The binder covered a patch of its target, a protein adenylyltransferase, where a helix lay beside short stretches of strand and loop. The helix offered aliphatic side chains flanked by acidic ones, while the strands offered further acidic groups and backbone available for hydrogen bonding.

Target sequence: MKVNKEHLFKKIISLIKKHGVKKVAIFGSYARGEEKPKSDIDILVEFSERKSLLDIVGIEQELSDALGMKVDLLTEKSISPYLIGRIKKEMKVIYE

The binder was a nanobody of 119 residues.

Starting sequence: EVQLVESGGGLVQAGGSLRLSCAASGFTFSDAHMGWYRQAPGKQRVVVASISDGGSTYYANSVKGRFTISRDNAKNTVYLQMNSLKPEDTAVYYCARLWFGIARISRSWGQGTQVTVSS

Backbone model:
């Protein structure tokens, strides 16, 4: 049976919205359907207000703790122009 | 080459204190964001505290009020003062340099220092 990813995504949205977000997307193995039980989850977020690196590290850890899995949290600003095109092709927007 | 060398770990009774130090080299320390992470056996490495180049701090909820991160730019050193230690604080503690990398928040790690808190 497939993993109930919709419950996971809803939980991610509920946890991150309090930090002020415009857009949340999943990319990487969870977007491609290639995830394994111990896979990290890669999240691309656009925040409503600018966040410091320390803020993002803190939010990333908060998500990891609540989900019981490793979260890699990124903003479009933190991604190389050469990679963003590939990420946008594979990503799944879960909140906008 | 970035080098981060942790020291100050050891065995301590619950309720006790330890001060960890991390000597840094191979980058402009005063411009860097730094952090302390810990990893308990069988668990993921998690952030405990971090400090920006300007001295702003973050603490995990589990250590707020007990741990203090600080930096000395003249000595290229970041510290973690750990008070009121609990058995749950037992872990290998890692110093980290943090920055925005190509595809994620990037981290350089030290080799770690063991902290063991006995009841």
């Amino acid at each position: 049976m497939k993993v109930n990813k919709e419950h996971l995504f809803k939980k991610i949205i509920s946890l991150i919205k309090k930090h002020g977000v415009k857009k949340v997307a999943i990319f990487g193995s969870y977007a491609r359907g290639e995830e394994k039980p111990k896979s990290d989850i890669d999240i691309l977020v656009e925040f409503s207000e600018r966040k410091s690196l320390l803020d993002i590290v803190g939010i990333e850890q908060e998500l990891s703790d609540a989900l019981g899995m490793k979260v890699d949290l990124l903003t479009e600003k933190s991604i190389s122009p050469y990679l963003i095109g590939r990420i946008k092709k594979e990503m799944k927007v879960i909140y906008e | 080459e970035v080098q981060l060398v942790e020291s100050g770990g050891g065995l301590v009774q619950a309720g006790g204190s330890l001060r960890l130090s991390c000597a840094a080299s191979g980058f402009t320390f005063s411009d860097a964001h730094m952090g302390w992470y810990r990893q308990a056996p069988g668990k993921q490495r998690v952030v405990v505290a971090s400090i920006s180049d300007g001295g702003s701090t973050y603490y995990a909820n589990s250590v707020k009020g007990r741990f203090t991160i600080s930096r000395d730019n003249a000595k290229n050193t970041v510290y973690l003062q750990m008070n009121s230690l609990k058995p749950e604080d037992t872990a290998v503690y890692y110093c980290a340099r943090l920055w925005f990398g190509i595809a994620r928040i990037s981290r350089s790690w030290g080799q770690g220092t063991q902290v063991t808190v006995s009841s």

All structures and outcomes here were computed, so every verdict on binding is a prediction and not a measurement. Numbering is sequential along each chain and follows no antibody scheme.

At the start, the binder's H33, S52, L98, F100 and I105 gathered around the target's hydrophobic L53, L54, I56 and V57, and binder R107 formed a salt bridge with target E60. In the framework, Q44 met target K70, and V46 and V47 met target Q61. Each mutant was made from, and compared with, the best design so far, called the reference.

## Mutant 1: L98->V/G101->N

L98->V/G101->N made the binder inferior to the starting design in predicted binding. Both swaps lay in CDR3. Binder V98 still touched target L53, and N101 found no lasting partner. Nearby, binder A103 gained target S78 and I79, R104 paired with target D72, and F100 left target S78. These mixed changes did not explain the decline.

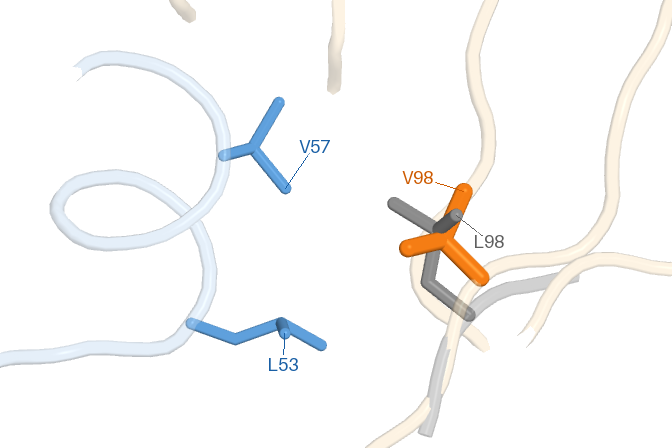
L98->V beside target L53 and V57, with the old side chain gray, the new one orange and target residues blue. In every panel, a dashed line is a polar contact in that particular model; the text follows the consensus of the predictions, so the two can differ.

## Mutant 2: Y58->R/A103->G

Y58->R/A103->G was predicted to be highly beneficial for binding, and this mutant became the reference. In CDR2, the tyrosine had rested on target G58, whereas the arginine lay against target L54 and formed a salt bridge with D55. Its long stem and charged tip suited a leucine next to an acid.

In CDR3, A103 had only grazed the target, but G103 made a backbone-to-backbone hydrogen bond with target T75. Binder R104 also gained a salt bridge to target D72, and binder S50 and I105 reached target L54 and L53, respectively, although L98 left target L53 and F100 left target S78. Either swap, or both, could have driven the gain.

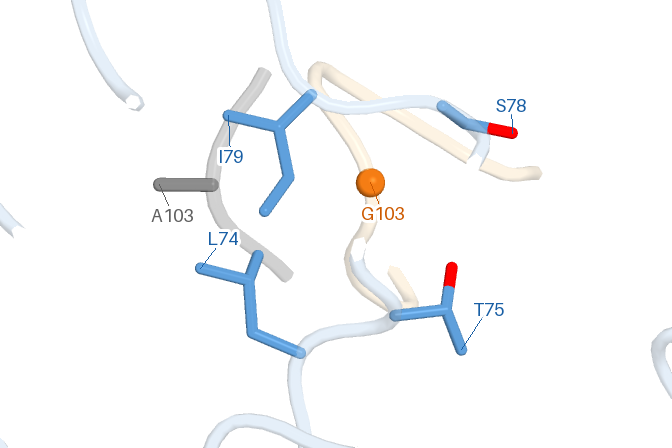
A103->G near target L74, T75, S78 and I79, with the old binder laid onto the new pose.

## Mutant 3: F100->M

The prediction was that F100->M strengthened binding, and the swap was carried forward. This CDR3 position touched target L53 and I56 both before and after, while binder I105 gained contact with target E60. Flexible methionine may have fitted the aliphatic patch more comfortably than a rigid ring.

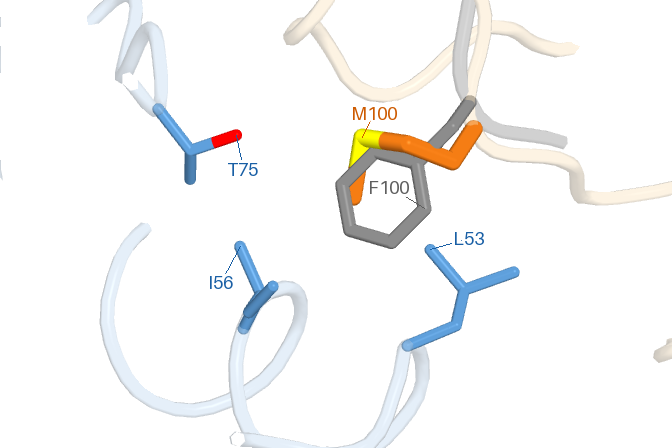
F100->M with target L53, I56 and T75.

## Mutant 4: H33->F/S50->K/I102->L/R104->T

With H33->F/S50->K/I102->L/R104->T, the binder was predicted to underperform the reference by a wide margin. On the helix, binder F33 added target L54, and K50 added target V57 and a hydrogen bond to the L54 backbone. In CDR3, however, L102 lost the isoleucine's packing against target I79. Binder T104 hydrogen-bonded to the backbone of target L73 but gave up the arginine's packing and its salt bridge to target D72. The CDR3 losses plausibly outweighed the gains, though no swap was isolated.

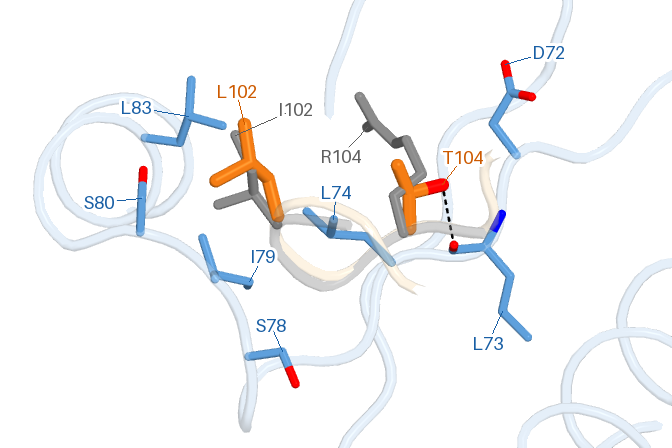
R104->T and I102->L with target D72, L73, L74, S78, I79, S80 and L83.

## Mutant 5: H33->D/R58->K

The H33->D/R58->K mutant was expected to bind about as well as the reference, which stayed in place. Binder K58 preserved the salt bridge to target D55, suggesting that either positive side chain could serve. In CDR1, D33 touched target L54 as well as L53, while binder M100 slipped off L53.

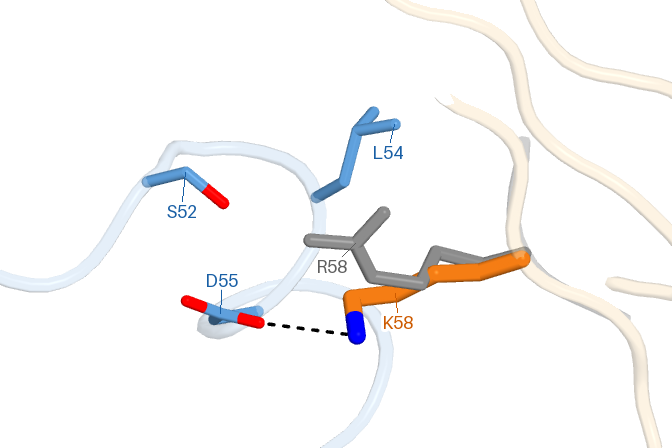
R58->K with target S52, L54 and D55.

## Mutant 6: M100->G

Predicted affinity for M100->G fell sharply. Without a side chain, the position lost target I56 and only brushed L53. The effect spread along CDR3: I102 left target I79, and G103 traded its hydrogen bonding with target T75 for a backbone bond to S78. Methionine therefore seemed both to cover hydrophobic surface and to hold the loop in position.

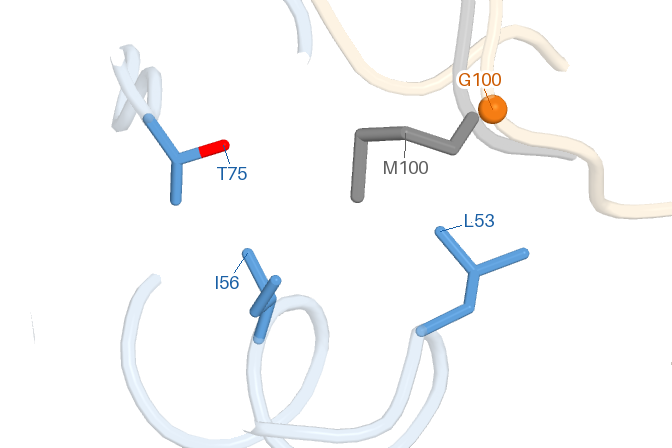
M100->G with target L53, I56 and T75.

## Mutant 7: R58->K/W99->Q

In modelled binding, R58->K/W99->Q left the binder on par with the reference, and the pair was not adopted. Binder K58 again paired with target D55. In CDR3, tryptophan and glutamine alike only skimmed target L53, so the large ring had probably contributed little.

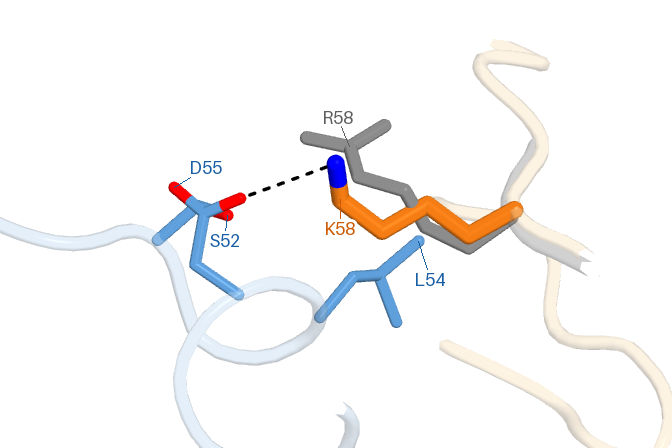
R58->K beside target S52, L54 and D55.

## Mutant 8: I105->H

I105->H was predicted to be severely detrimental to binding. The CDR3 isoleucine had nestled among target L53, I56, V57 and E60, and the mutant could not be placed reliably on the target. A flat, polar ring was presumably a poor match for this largely hydrophobic site, but there were no trustworthy new contacts to check.

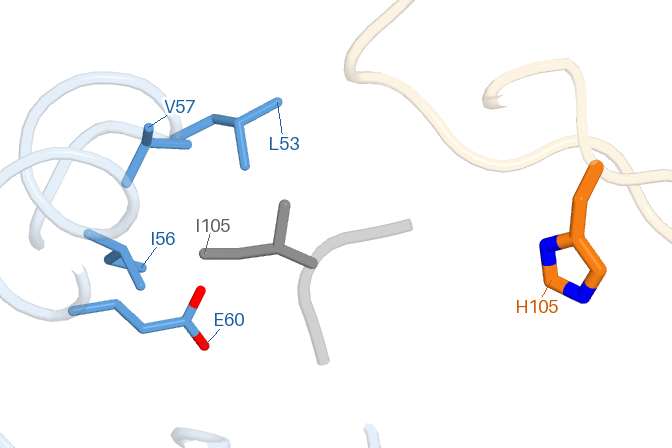
I105->H laid onto the earlier design's pose, with target L53, I56, V57 and E60.

## Mutant 9: R104->G/I105->L

The expectation from modelling was that R104->G/I105->L weakened binding. Binder G104 lost the salt bridge to target D72 and most contact with L74, while L105 kept target L53 and V57 but not I56 or E60. Binder G103 also let go of target T75, and I102 of target I79. New contacts from binder L98 and M100 apparently did not compensate.

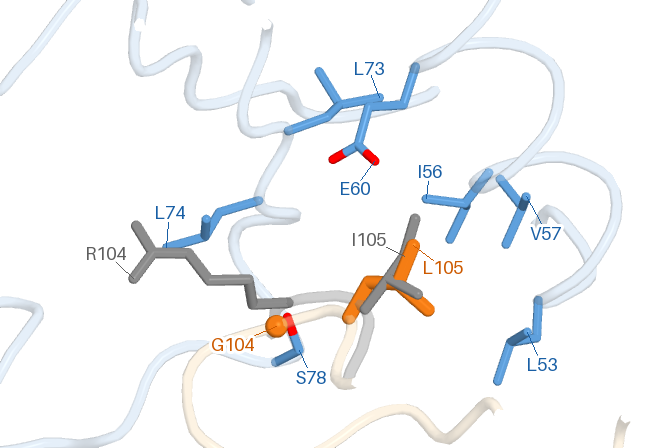
I105->L and R104->G with target L53, I56, V57, E60, L73, L74 and S78.

## Mutant 10: L98->R/R104->F

Carrying L98->R/R104->F, the binder fell far short of the reference in the predictions. No dependable bound arrangement emerged, so any explanation is tentative. Binder F104 could not have replaced the salt bridge to target D72, and R98 put a charge where leucine had hovered near the target's hydrophobic L53, L54 and V57.

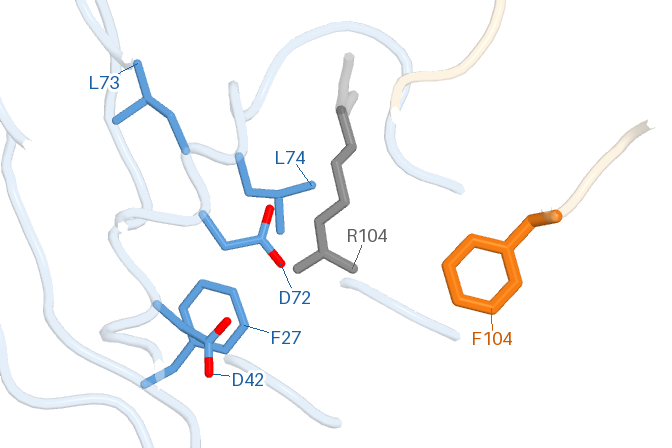
R104->F laid onto the earlier design's pose, with target F27, D42, D72, L73 and L74.

## Mutant 11: R58->K/W99->Q/G101->I/I102->G

The R58->K/W99->Q/G101->I/I102->G mutant was predicted to bind better, and it became the reference. Binder K58 kept the salt bridge to target D55, and Q99 stayed marginal. Those two swaps had been neutral together in mutant 7, which pointed toward the other pair. Yet binder I101 made no stable contact, and G102 gave up packing against target I79. The contacts did not explain the gain, although moving the glycine along CDR3 may have eased the loop's bound shape.

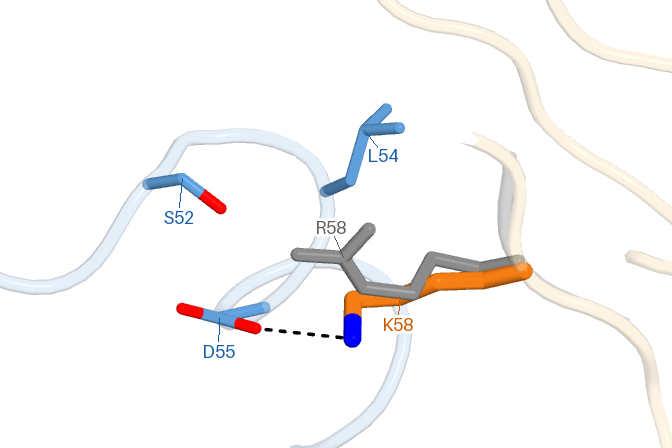
R58->K near target S52, L54 and D55.

## Mutant 12: K58->W/G103->I

Predicted affinity for K58->W/G103->I dropped steeply. Binder W58 lay against target L54 and G58 but had no charge to pair with D55. Binder I103 kept the backbone-to-backbone bond with target T75 and added packing from L74 to E76. Meanwhile, binder R104 lost its packing against target D72, and I105 against target E60. The added bulk seemed a poor exchange for a charge pair and the neighbors' fit.

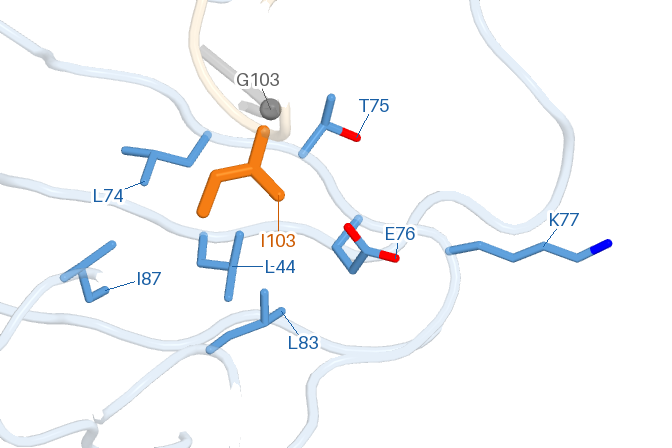
G103->I with target L44, L74, T75, E76, K77, L83 and I87.

## Mutant 13: G102->D/G103->F

G102->D/G103->F left the binder inferior to the reference in computed binding. Binder D102 only grazed target L74, while F103 retained the backbone-to-backbone bond to target T75 and leaned on L74 and E76. Binder M100 also gained target T75. The contacts gave no clear cause, but removing both glycines may have strained the loop.

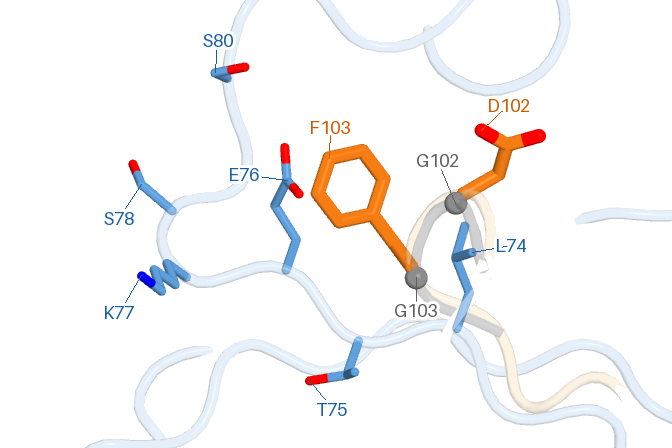
G103->F and G102->D with target L74, T75, E76, K77, S78 and S80.

## Mutant 14: H33->D/K58->R/Q99->R/I105->V

The prediction was that H33->D/K58->R/Q99->R/I105->V left binding essentially unchanged, so the reference stood. Binder R58 maintained the salt bridge to target D55, and R99 remained peripheral. The smaller V105 held target L53 and V57 but lost I56 and E60, while binder D33 added target L54 and L98 added target L53. Valine, branched and nonpolar like isoleucine, appeared tolerable in this company.

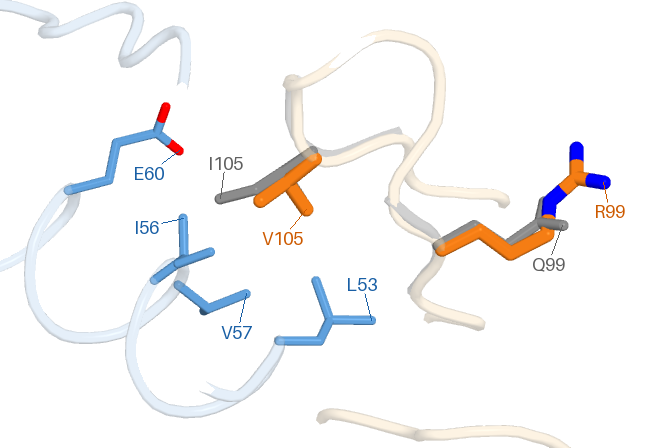
I105->V and Q99->R with target L53, I56, V57 and E60.

## Mutant 15: L98->V/I105->Y

With L98->V/I105->Y, the binder was predicted to trail the reference badly. Its position on the target was too uncertain to assign contacts. Tyrosine may have been too bulky for the isoleucine's seat on the target helix, echoing histidine in mutant 8. However, L98->V had also appeared in the weaker mutant 1 and could have contributed.

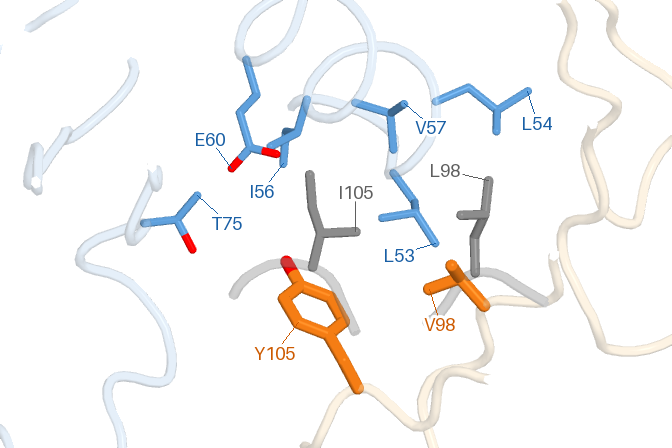
I105->Y and L98->V laid onto the earlier design's pose, with target L53, L54, I56, V57, E60 and T75.

## Mutant 16: S52->Y/Q99->V

The S52->Y/Q99->V mutant was expected to bind worse than the reference. In CDR2, Y52 kept contact with target L54 and added packing and a hydrogen bond with the target's own S52. Binder V99 still hardly reached target L53. Farther away, binder Q44 lost target K70 and R104 lost target L74, hinting that the larger ring had nudged the whole binder.

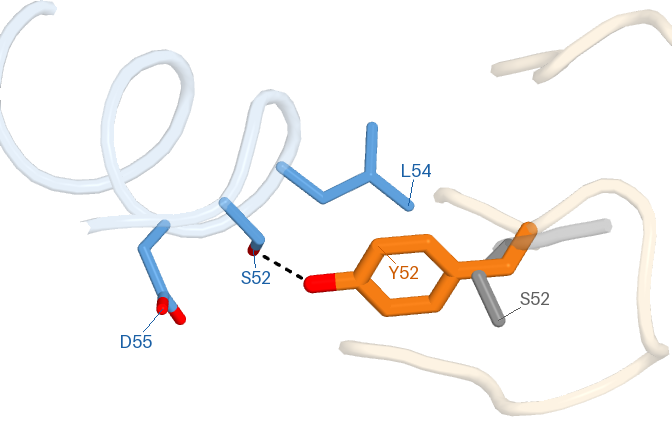
Binder S52->Y with target S52, L54 and D55.

## Mutant 17: H33->M/R107->M

Predicted affinity for H33->M/R107->M went down a long way. Binder M33 extended from target L53 to L54 and V57, and L98 gained target V57, but binder S50 and S52 both lost target L54. At the end of CDR3, M107 lost the salt bridge to target E60 and found no substitute. That missing charge pair was a plausible cause, as was displacement of CDR2.

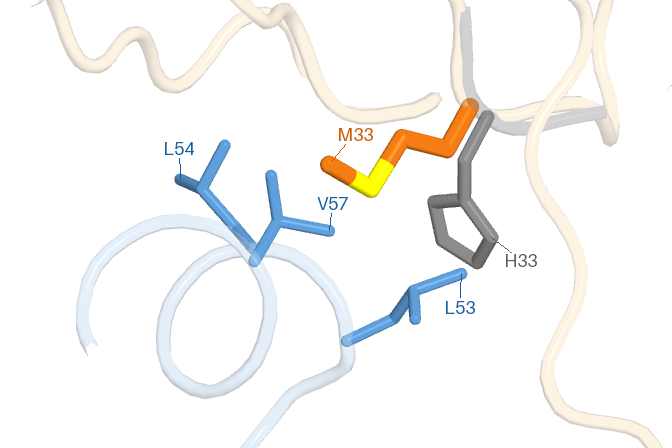
H33->M with target L53, L54 and V57.

## Mutant 18: M100->L

M100->L put the binder level with the reference in predicted binding, and methionine was retained. Leucine covered the same target residues, L53 and I56, and binder Q44 lost target K70 at no evident cost. A medium-sized nonpolar side chain seemed sufficient here.

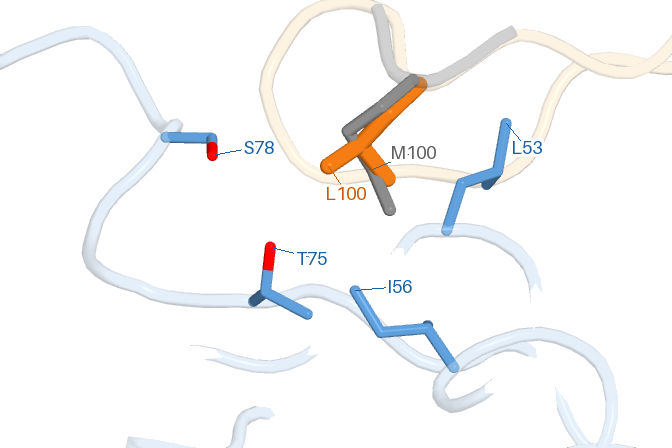
M100->L with target L53, I56, T75 and S78.

## The final design and what the target wanted

The best design was mutant 11, which differed from the start by Y58->K/W99->Q/F100->M/G101->I/I102->G/A103->G. It was predicted to bind far better than the starting nanobody, and its interface was modelled with confidence.

Final sequence: EVQLVESGGGLVQAGGSLRLSCAASGFTFSDAHMGWYRQAPGKQRVVVASISDGGSTKYANSVKGRFTISRDNAKNTVYLQMNSLKPEDTAVYYCARLQMIGGRISRSWGQGTQVTVSS

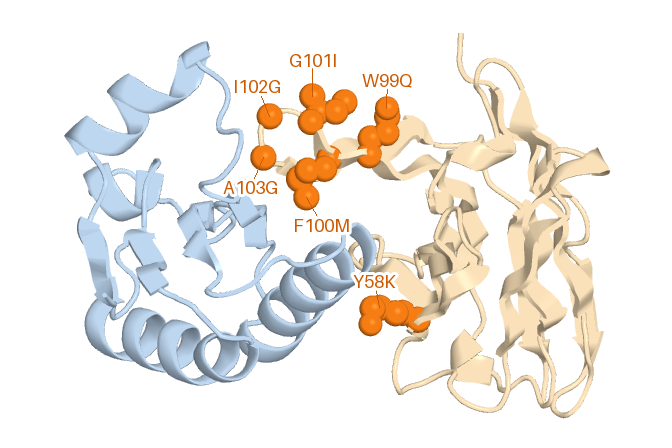
The final complex, with the target pale blue, the binder pale orange and side chains that differ from the start as orange spheres.

The predictions favored nonaromatic, hydrophobic side chains against the target helix. At binder position 100, methionine beat phenylalanine, leucine matched methionine, and glycine was far worse. At 105, isoleucine made the broadest contact, and valine was tolerated in one combination.

Around this core, the favored designs met the target's acids with positive charges: lysine or arginine at binder position 58 for target D55, R104 for target D72, and R107 for target E60. They also had glycines at binder positions 102 and 103, the latter bonded through its backbone to target T75. Binder H33, S50 and S52 lined target L53 and L54, with aspartate acceptable at 33 alongside other swaps, while position 99 had little to do.

The predictions argued most directly against stripping the side chain from binder position 100 or putting histidine at 105. Combined swaps also warned against tyrosine at 105, bulk at 52 or 103, and giving up any of the salt bridges, even in return for more packing.